# Nanobody recognition of a helical S100-type surface

The target was an S100/CaBP-9k-type calcium-binding subdomain protein from Euacanthomorphacea, a group of spiny-rayed fishes. The site posed a mixed chemical problem. Greasy side chains (M19, F20, L83, I84) lay beside charged ones (E12, E23, K45), with flexible loop residues such as H104 and L106 at the edge. A binder had to bury its own greasy groups there without leaving charges badly matched.

Target sequence: MVSADSVPQYSELELAINMFVTEFHKAADNGATMNTTQFQTLVSKQMPAVAKTVENEEGLGQVLNQMQVESGQNISFGNFWNLINKQAVQVFSTMLKEKSVKCHCLLQ

The binder was a nanobody, numbered here sequentially along the chain rather than by an antibody scheme.

Starting nanobody: EVQLVESGGGLVQPGGSLRLSCAASGVTSDYYAMGWFRQAPGKGREFVATHRNLGGFGRTNYADSVKGRFTISRDNAGNSVYLQMNSLRAEDTAVYYCLFLQLDLLTQLGVDDYWGQGTQVTVSS

Structure prediction before any mutation:
């Protein structure tokens, strides 16, 4: 967890990266990897866009596959980053198709 | 489901002050934004101020028309935000709506928005 007083003046990208790293470390109990249960807990709390998907075995399997997590393996930060990267690719594709993206700019 | 309770509106003279409060319940994530929009008669809803809660780290934004006069803050222990409105002017007269925007860690975008019922602020001599 990073408090406002201890964080340098970050750009929005730097804040996002720090949030991903911080939440991974929390979910992993400060370990190098998280197991599937820890991942599901992280998703259900902080990632509502995919929370319902990981509630069943088929959806969880799809998300694990997107992260390139093999059967029986824990989830590394590199695995988690694969999910983040796939989301970014989806946003890029949406922007090309619709010529705009609703990003809630009113809250900038 | 998130629910919002707004309070603090009223009638005040130009140059006066009011403090709006908005309490959120049903919050299950550490990533969300709260703030205020306002709507004057015959006009669209206008952004006033926001506070993003980013896992405990906060960022605020203000509309140019209220910078220096309005201050948004949050309750460190709860899911409440406050709008201190100083040096009020007639053009600040509006219904003020609290917004709660649930954010998604993965996408970095809003996924659900919740609105309060509004509280009237009237600035009149």
């Amino acid at each position: 967890m990073v408090s406002a007083d201890s964080v340098p003046q970050y750009s929005e990208l730097e804040l996002a990266i720090n949030m991903f790293v911080t939440e991974f470390h929390k979910a992993a109990d400060n370990g190098a990897t998280m197991n599937t249960t820890q991942f599901q807990t992280l998703v259900s709390k902080q990632m509502p866009a995919v929370a319902k998907t990981v509630e069943n075995e088929e959806g969880l399997g799809q998300v694990l596959n997107q992260m390139q997590v093999e059967s029986g393996q824990n989830i590394s930060f590199g695995n988690f980053w694969n999910l983040i990267n796939k989301q970014a690719v989806q946003v890029f594709s949406t922007m090309l198709k619709e010529k705009s993206v609703k990003c809630h700019c009113l809250l900038q | 489901e998130v629910q919002l309770v707004e309070s603090g509106g009223g009638l005040v003279q130009p140059g006066g002050s009011l403090r709006l409060s908005c309490a959120a319940s049903g919050v299950t994530s550490d990533y969300y934004a709260m703030g205020w929009f306002r709507q004057a008669p015959g006009k669209g809803r206008e952004f006033v101020a926001t506070h993003r809660n980013l896992g405990g780290f906060g960022r605020t934004n203000y509309a140019d028309s209220v910078k220096g006069r309005f201050t948004i803050s949050r309750d460190n222990a709860g899911n409440s935000v406050y709008l201190q409105m100083n040096s009020l002017r007639a053009e600040d007269t509006a219904v003020y709506y609290c917004l709660f925007l649930q954010l998604d860690l993965l996408t970095q975008l809003g996924v659900d928005d919740y609105w309060g019922q509004g509280t009237q602020v009237t600035v009149s001599s």

In the starting model, CDR3 supplied most of the contacts: binder L105 and L106 sat among target M19, F20, M47, L83 and I84, while D104 hydrogen-bonded to the backbone of target A49. CDR1 met E23, K45 and Q46 of the target, and R52 and R59 in CDR2 faced target E12. Structures and binding effects alike were computed, and only experiments could confirm them.

## 1. A33V

The A33V variant was about as likely to bind as the working design, by the model, so A33 stayed. This CDR1 residue had only grazed target L107, and the valine made no lasting contact at all. Little was at stake here, which probably explains the flat result.

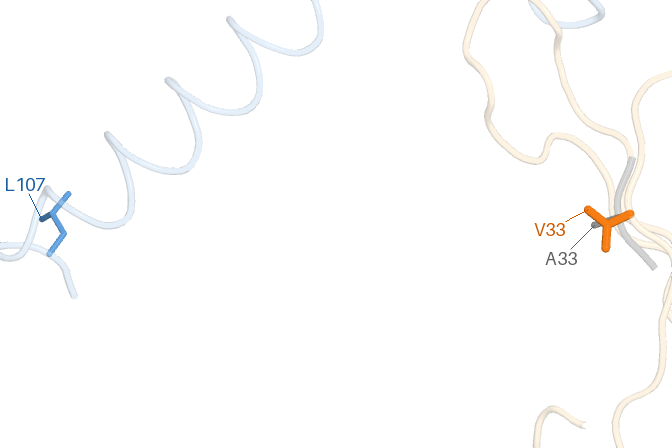
A33V in close-up, with the old side chain in gray, the new one in orange and the target's L107 in blue. Each close-up shows one of several predicted models, with close polar atoms joined by dashes; the text goes by what most predictions agree on, which may be fewer bonds.

## 2. Y31L + L103V

This double variant was far less likely to bind, by the model, and neither mutation was kept. In the working design, CDR1 residue Y31 lay against target M19, E23 and Q46 and hydrogen-bonded to E23. L103, in CDR3, made only light contact with target Q46 and P48. With both changed, the model could not place the binder reliably, so there were no new contacts to compare. Leucine cannot replace tyrosine's hydrogen bond, but the pair left open which mutation did the harm.

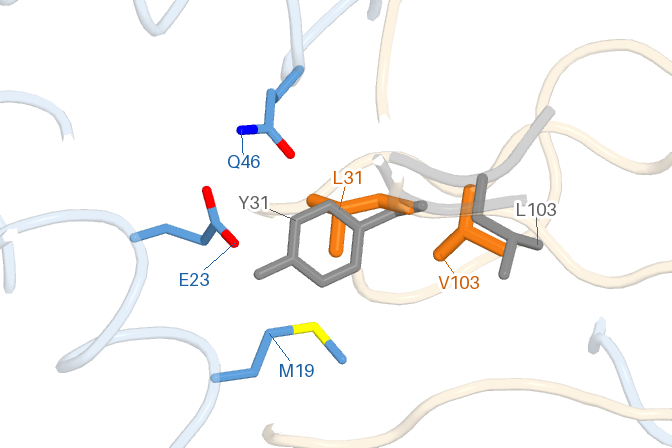
Close-up of Y31L, made together with L103V, near target M19, E23 and Q46.

## 3. L103Q

Swapping L103 for glutamine left predicted binding about the same, and the working design was unchanged. L103 had brushed target Q46 and P48; Q103 brushed M19 and Q46 instead, while binder L54 picked up a contact with target L15. A side chain this lightly engaged could probably turn polar at little cost.

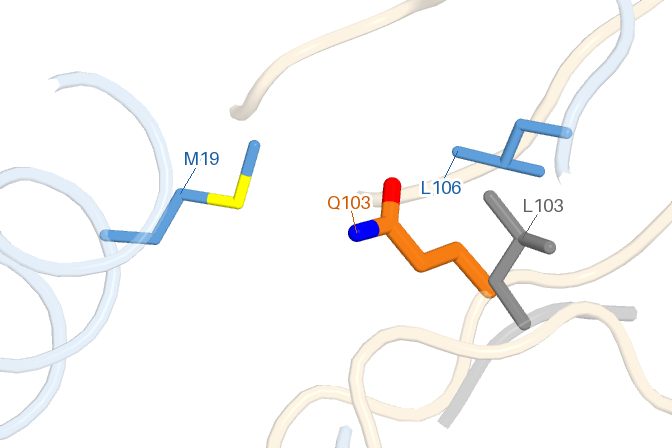
Close-up of L103Q with target M19 and L106.

## 4. Y31H + L106I

By the model, this pair was far less likely to bind, and it was dropped. The direct contacts hardly changed: H31 still touched target M19, E23 and Q46 and hydrogen-bonded to E23 and Q46, and I106 still sat among M47, L83, I84 and Q87. The losses were next door, where S29 lost its hydrogen bond to target Q46, and D30 lost both its salt bridge with K45 and its backbone hydrogen bond to Q46. Binder L54 gained contacts with E12, L15 and A16. The lost CDR1 contacts may have contributed, but the blame could not be divided between the two mutations.

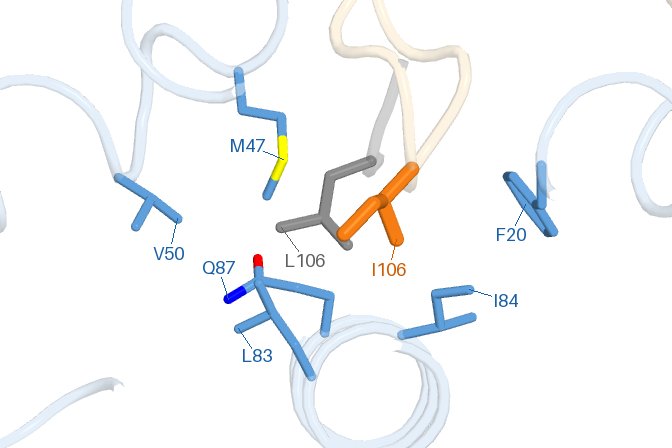
Close-up of L106I, made together with Y31H, among target F20, M47, V50, L83, I84 and Q87.

## 5. S29Q

The S29Q variant was more likely to bind, by the model, and became the new working design. The contacts did not show why. The S29 side chain had hydrogen-bonded to target Q46 and to the backbone of K45, whereas Q29 kept no steady contact with the target. Nearby, the backbone of T28 gained a hydrogen bond to K45, and that of D30 lost one to Q46. On paper this was a net loss of bonds, so the gain remained unexplained.

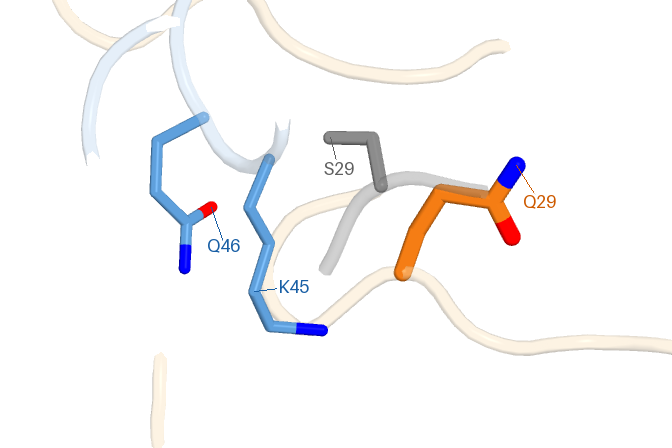
Close-up of S29Q with target K45 and Q46.

## 6. R52Y

Replacing R52 in CDR2 made the nanobody less likely to bind, by the model, so the arginine was retained. R52 had formed a salt bridge with target E12. Y52 turned to the target's L106 instead, gaining a greasy contact but leaving that acid without its partner. The lost charge pairing is the likeliest reason for the decline.

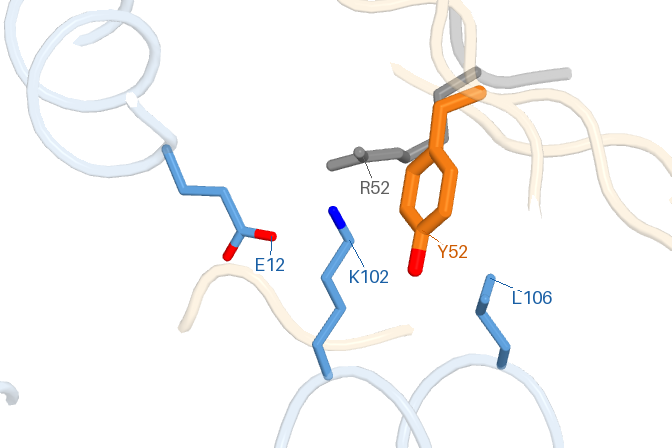
Close-up of R52Y with target E12, K102 and L106.

## 7. T107A

This small trim in CDR3 gave a variant far less likely to bind, by the model, and T107 was restored. The threonine had rested against target Q87, which the smaller alanine scarcely reached. Binder L105 also lost its contact with M47, and binder Q108 its contact with A16. Weaker packing around this part of the loop probably contributed, though the size of the drop exceeded what these contacts would suggest.

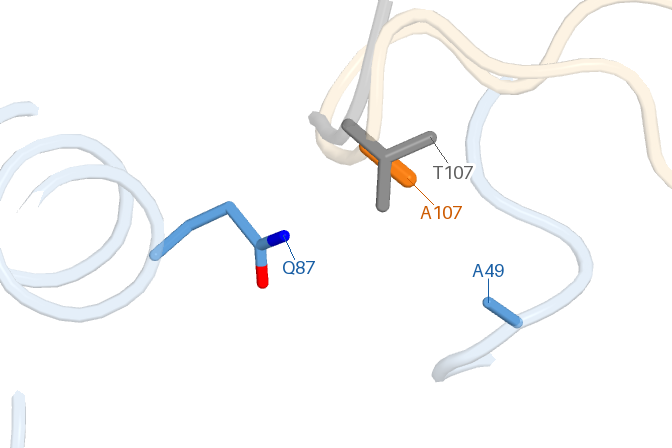
Close-up of T107A with target A49 and Q87.

## 8. D30Y

With D30 changed to tyrosine, binding became far less likely, by the model, and the working design kept its aspartate. D30 had paired with target K45 and hydrogen-bonded to Q46, despite sitting near the like-charged E23. Y30 lay against K45 and Q46 but carried no charge to offer the lysine. Neighboring Y31 lost its contact and hydrogen bond with E23, and T28 lost its backbone hydrogen bond to K45. Removing the negative charge was the likely trigger, since an aromatic ring cannot replace a salt bridge.

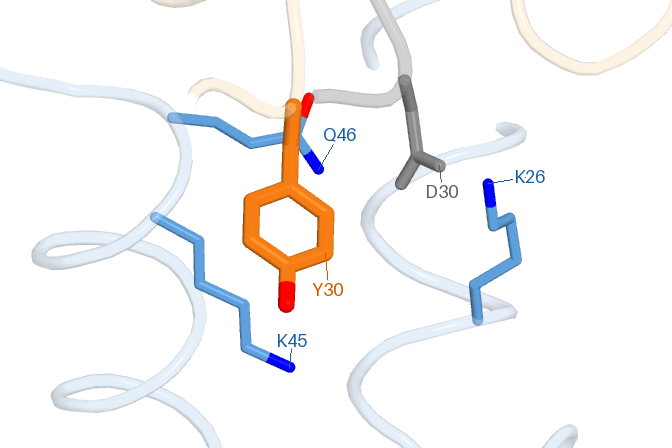
Close-up of D30Y with target K26, K45 and Q46.

## 9. L105I + G110L

Together these CDR3 mutations made the nanobody more likely to bind, by the model, and both were carried forward. I105 kept every contact L105 had made, with target M19, F20, E23, Q46 and M47, including the backbone-to-backbone hydrogen bond with Q46. G110 had barely met the target's L106; L110 settled against C105. Binder L103 gained a contact with M19, while Q108 lost one with F20. The added greasy surface at 110 may have helped, but the two mutations were not tested apart.

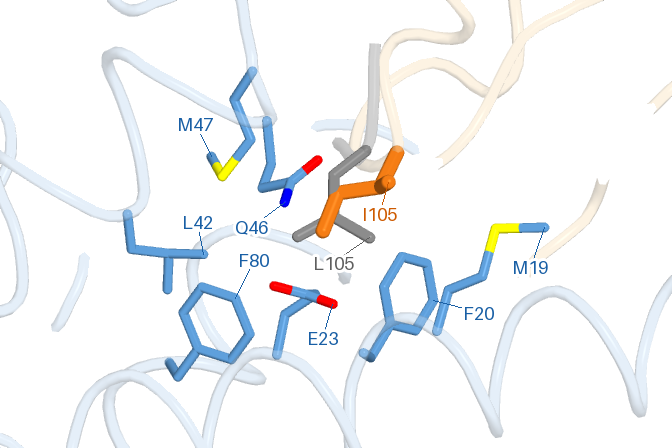
Close-up of L105I, made together with G110L, among target M19, F20, E23, L42, Q46, M47 and F80.

## 10. T50Y + D104V

The double variant was far less likely to bind, by the model, and was set aside. T50, in CDR2, had no steady contact to lose. D104 had more: it touched target M47 and P48 and hydrogen-bonded to the backbone of A49. The variant's binding position could not be predicted with confidence. Valine can neither carry the aspartate's charge nor make its side-chain hydrogen bond, but the bulky Y50 could also have been at fault.

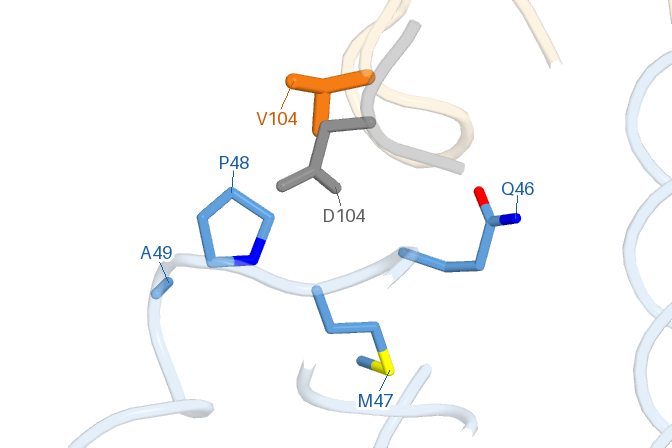
Close-up of D104V, made together with T50Y, near target Q46, M47, P48 and A49.

## 11. D104E

Lengthening this acid by one carbon gave a variant less likely to bind, by the model, and D104 stayed. E104 still touched target M47 and P48 and now met A49, but the hydrogen bond to A49's backbone was gone. Binder I105 also lost its contact with M19, and V111 its contact with P48. Since the negative charge was unchanged, the extra length probably upset a close fit.

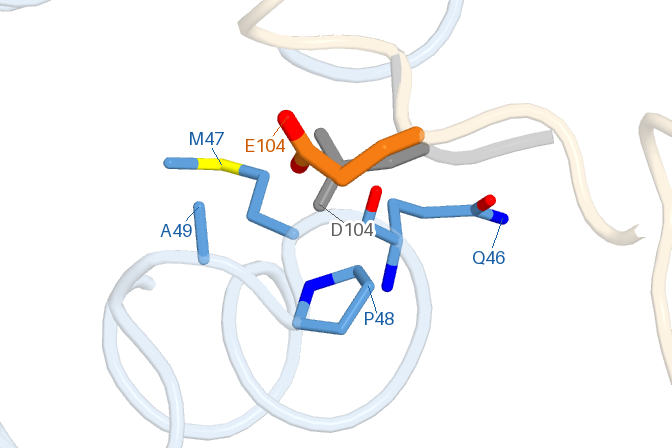
Close-up of D104E with target Q46, M47, P48 and A49.

## 12. Y31I + L109M

This pair was far less likely to bind, by the model, and the working design stood. Y31 was still touching target M19, E23 and Q46 and hydrogen-bonding to E23, while L109 rested on H104. No trustworthy placement emerged for the variant. Isoleucine is greasy but cannot hydrogen-bond through its side chain, a plausible weakness beside E23. The result did not show how much L109M mattered.

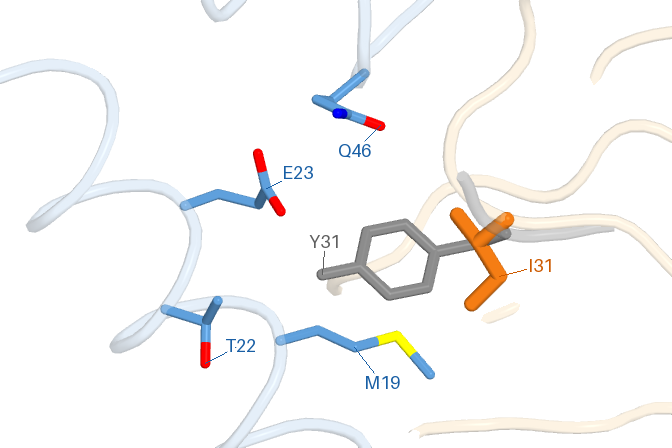
Close-up of Y31I, made together with L109M and laid onto the earlier design's pose, with target M19, T22, E23 and Q46.

## 13. L109P + D112T

Changing the end of CDR3 in this way made binding far less likely, by the model, and neither mutation was adopted. L109 had lain against target H104, and D112 had only skimmed P48. The model was unsure where the variant would sit. Proline restricts the backbone and may have disturbed the loop, but D112T was changed alongside it and could not be excluded.

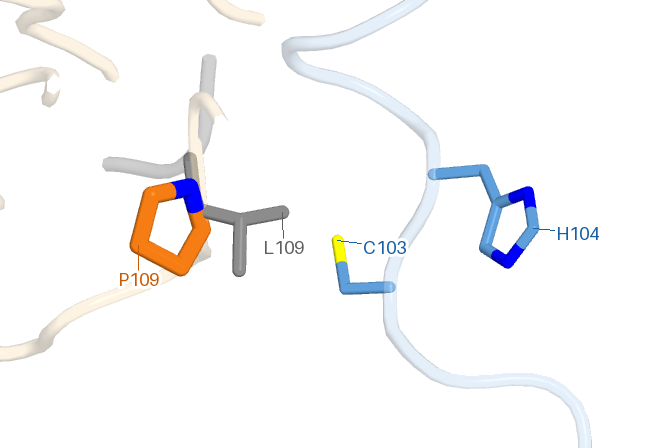
Close-up of L109P, made together with D112T, near target C103 and H104.

## 14. Q102L + L106V

By the model, this variant was far less likely to bind, and the working design was not updated. L102 kept its contact with target P48 but lost Q102's hydrogen bond to the backbone of K45. The smaller V106 lost L83, gained F20 and kept M47, I84 and Q87. The whole nanobody also shifted on the target, and D30 exchanged its salt bridge with K45 for packing and a backbone-to-backbone hydrogen bond. Losing a polar bond and greasy volume together could explain the drop, but not which loss mattered more.

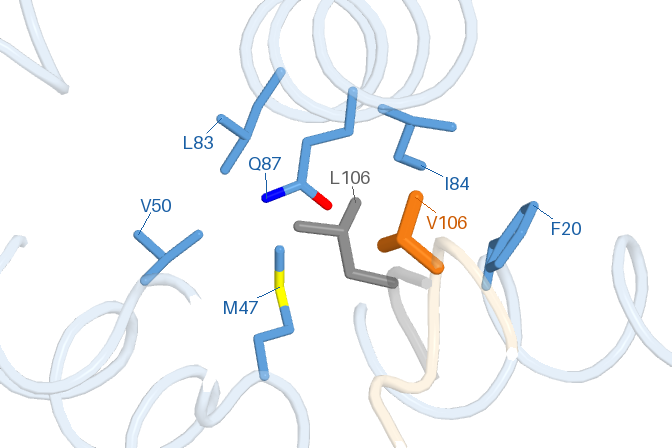
Close-up of L106V in the binder, made together with Q102L, among target F20, M47, V50, L83, I84 and Q87.

## 15. T107N

Asparagine at 107 left the variant far less likely to bind, by the model, and the threonine was kept. N107 only grazed target A49 and Q87, where T107 had packed against Q87. R59 gained a salt bridge with E12, but the T28 backbone hydrogen bond to K45 was lost. As with T107A, weaker contact with Q87 went along with a large drop, so a polar group alone was evidently not enough.

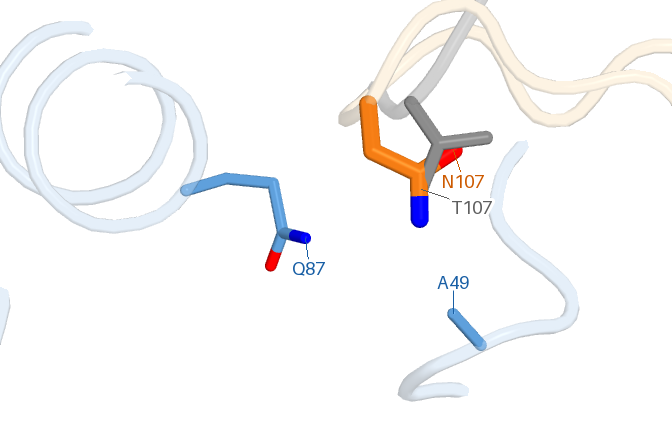
Close-up of T107N with target A49 and Q87.

## 16. L54H + T107Y

This combination was also far less likely to bind, by the model, and was not carried forward. L54, in CDR2, had been in contact with target M19, and T107 with Q87. Once both were replaced, no dependable binding position was predicted. Tyrosine is much larger than threonine and may not have fitted, while histidine is more polar than leucine; either could have contributed.

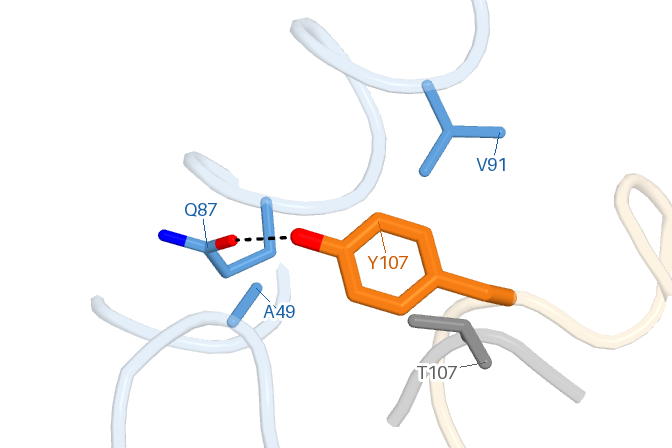
Close-up of T107Y, made together with L54H, near target A49, Q87 and V91.

## 17. L101A + Q108L

For this pair, predicted binding was about the same, and the working design was left alone. L101 had barely touched the target's L106, and A101 touched nothing steadily. L108 kept the contact with target A16 that Q108 had made, and binder L54 gained one with L15. With so little changed at the interface, a level result was unsurprising.

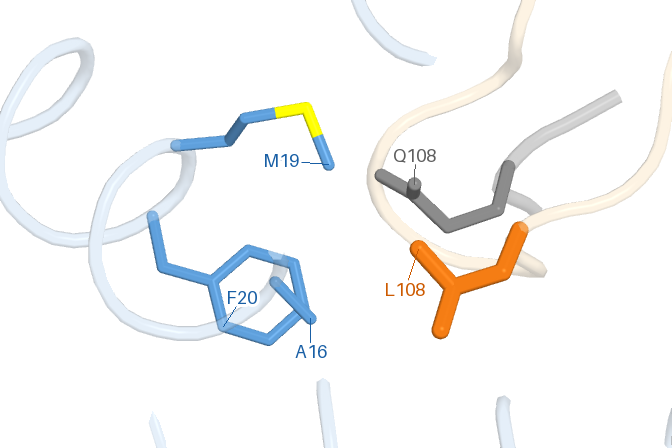
Close-up of Q108L, made together with L101A, near target A16, M19 and F20.

## 18. Y31I

Tested alone, Y31I was far less likely to bind, by the model, and Y31 was kept. The tyrosine's contacts with target M19, E23 and Q46, and its hydrogen bond to E23, had no reliable replacement because the variant could not be placed confidently. This mutation was therefore damaging without L109M. The missing polar group is a reasonable explanation.

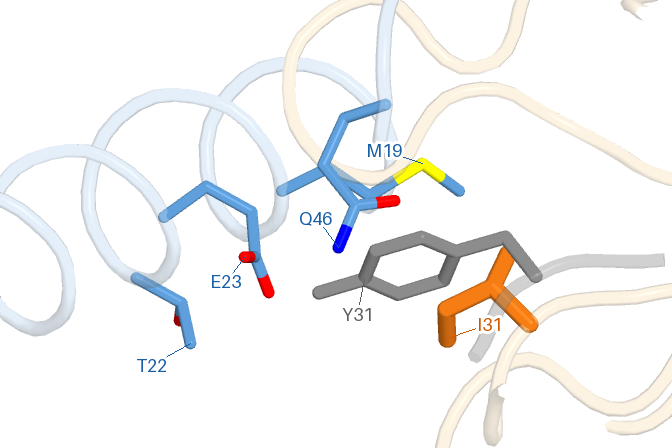
Close-up of Y31I, laid onto the earlier design's pose, with target M19, T22, E23 and Q46.

## 19. Y31L

Leucine fared no better: the variant was far less likely to bind, by the model, and the working design kept Y31. Again the predicted placement was too uncertain to compare contacts. Both greasy replacements lacked the ring and hydroxyl of tyrosine, which probably suited a spot shared by M19 and the polar pair E23 and Q46. Y31L alone was enough to cause a large drop, without L103V.

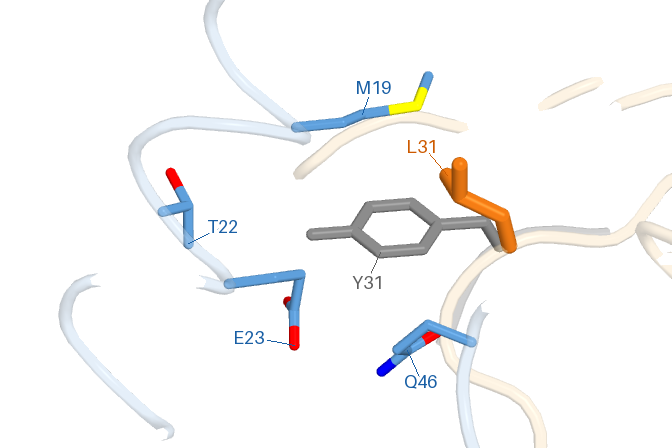
Close-up of Y31L, laid onto the earlier design's pose, with target M19, T22, E23 and Q46.

## The best design and what this target wants

The best design carried S29Q, L105I and G110L. By the model, it was far more likely to bind than the starting nanobody, with a confidently predicted interface.

Final nanobody: EVQLVESGGGLVQPGGSLRLSCAASGVTQDYYAMGWFRQAPGKGREFVATHRNLGGFGRTNYADSVKGRFTISRDNAGNSVYLQMNSLRAEDTAVYYCLFLQLDILTQLLVDDYWGQGTQVTVSS

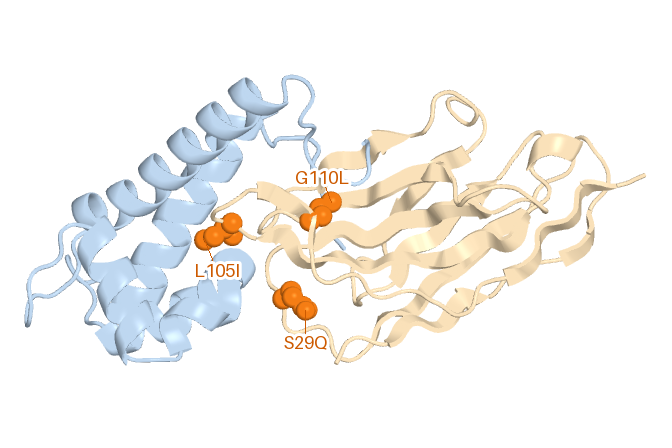
The whole final complex, with the target in pale blue, the binder in pale orange and the side chains that differ from the start as orange spheres.

The predictions favored a CDR3 that fills the greasy part of the site while keeping a few exact polar contacts. At 105, a branched greasy residue served well among target M19, F20 and M47; isoleucine came with the gain, though only alongside G110L. Leucine at 106 is the safe choice beside L83 and I84, since isoleucine and valine both appeared in variants that fell sharply, each with a second mutation. Threonine at 107 deserves protection: alanine and asparagine each failed alone, and tyrosine failed in a pair.

Polar positions called for equal care. Aspartate at 104 was favored over glutamate, so length mattered as well as charge. In CDR1, D30 answered target K45, and tyrosine was a poor substitute. Y31 was best left aromatic and able to hydrogen-bond near E23; leucine and isoleucine each failed alone, while histidine was tested only with L106I. In CDR2, R52 was worth keeping opposite E12.

There was more freedom at the lightly engaged positions: A33V and L103Q changed little, as did L101A with Q108L. S29Q helped for reasons the contacts did not reveal. The evidence on L54, Q102 and L109 came only from paired mutations, so caution there is sensible but unproven. Overall, the predictions advise against trading a matched charge for a ring, or Y31 for a purely greasy side chain.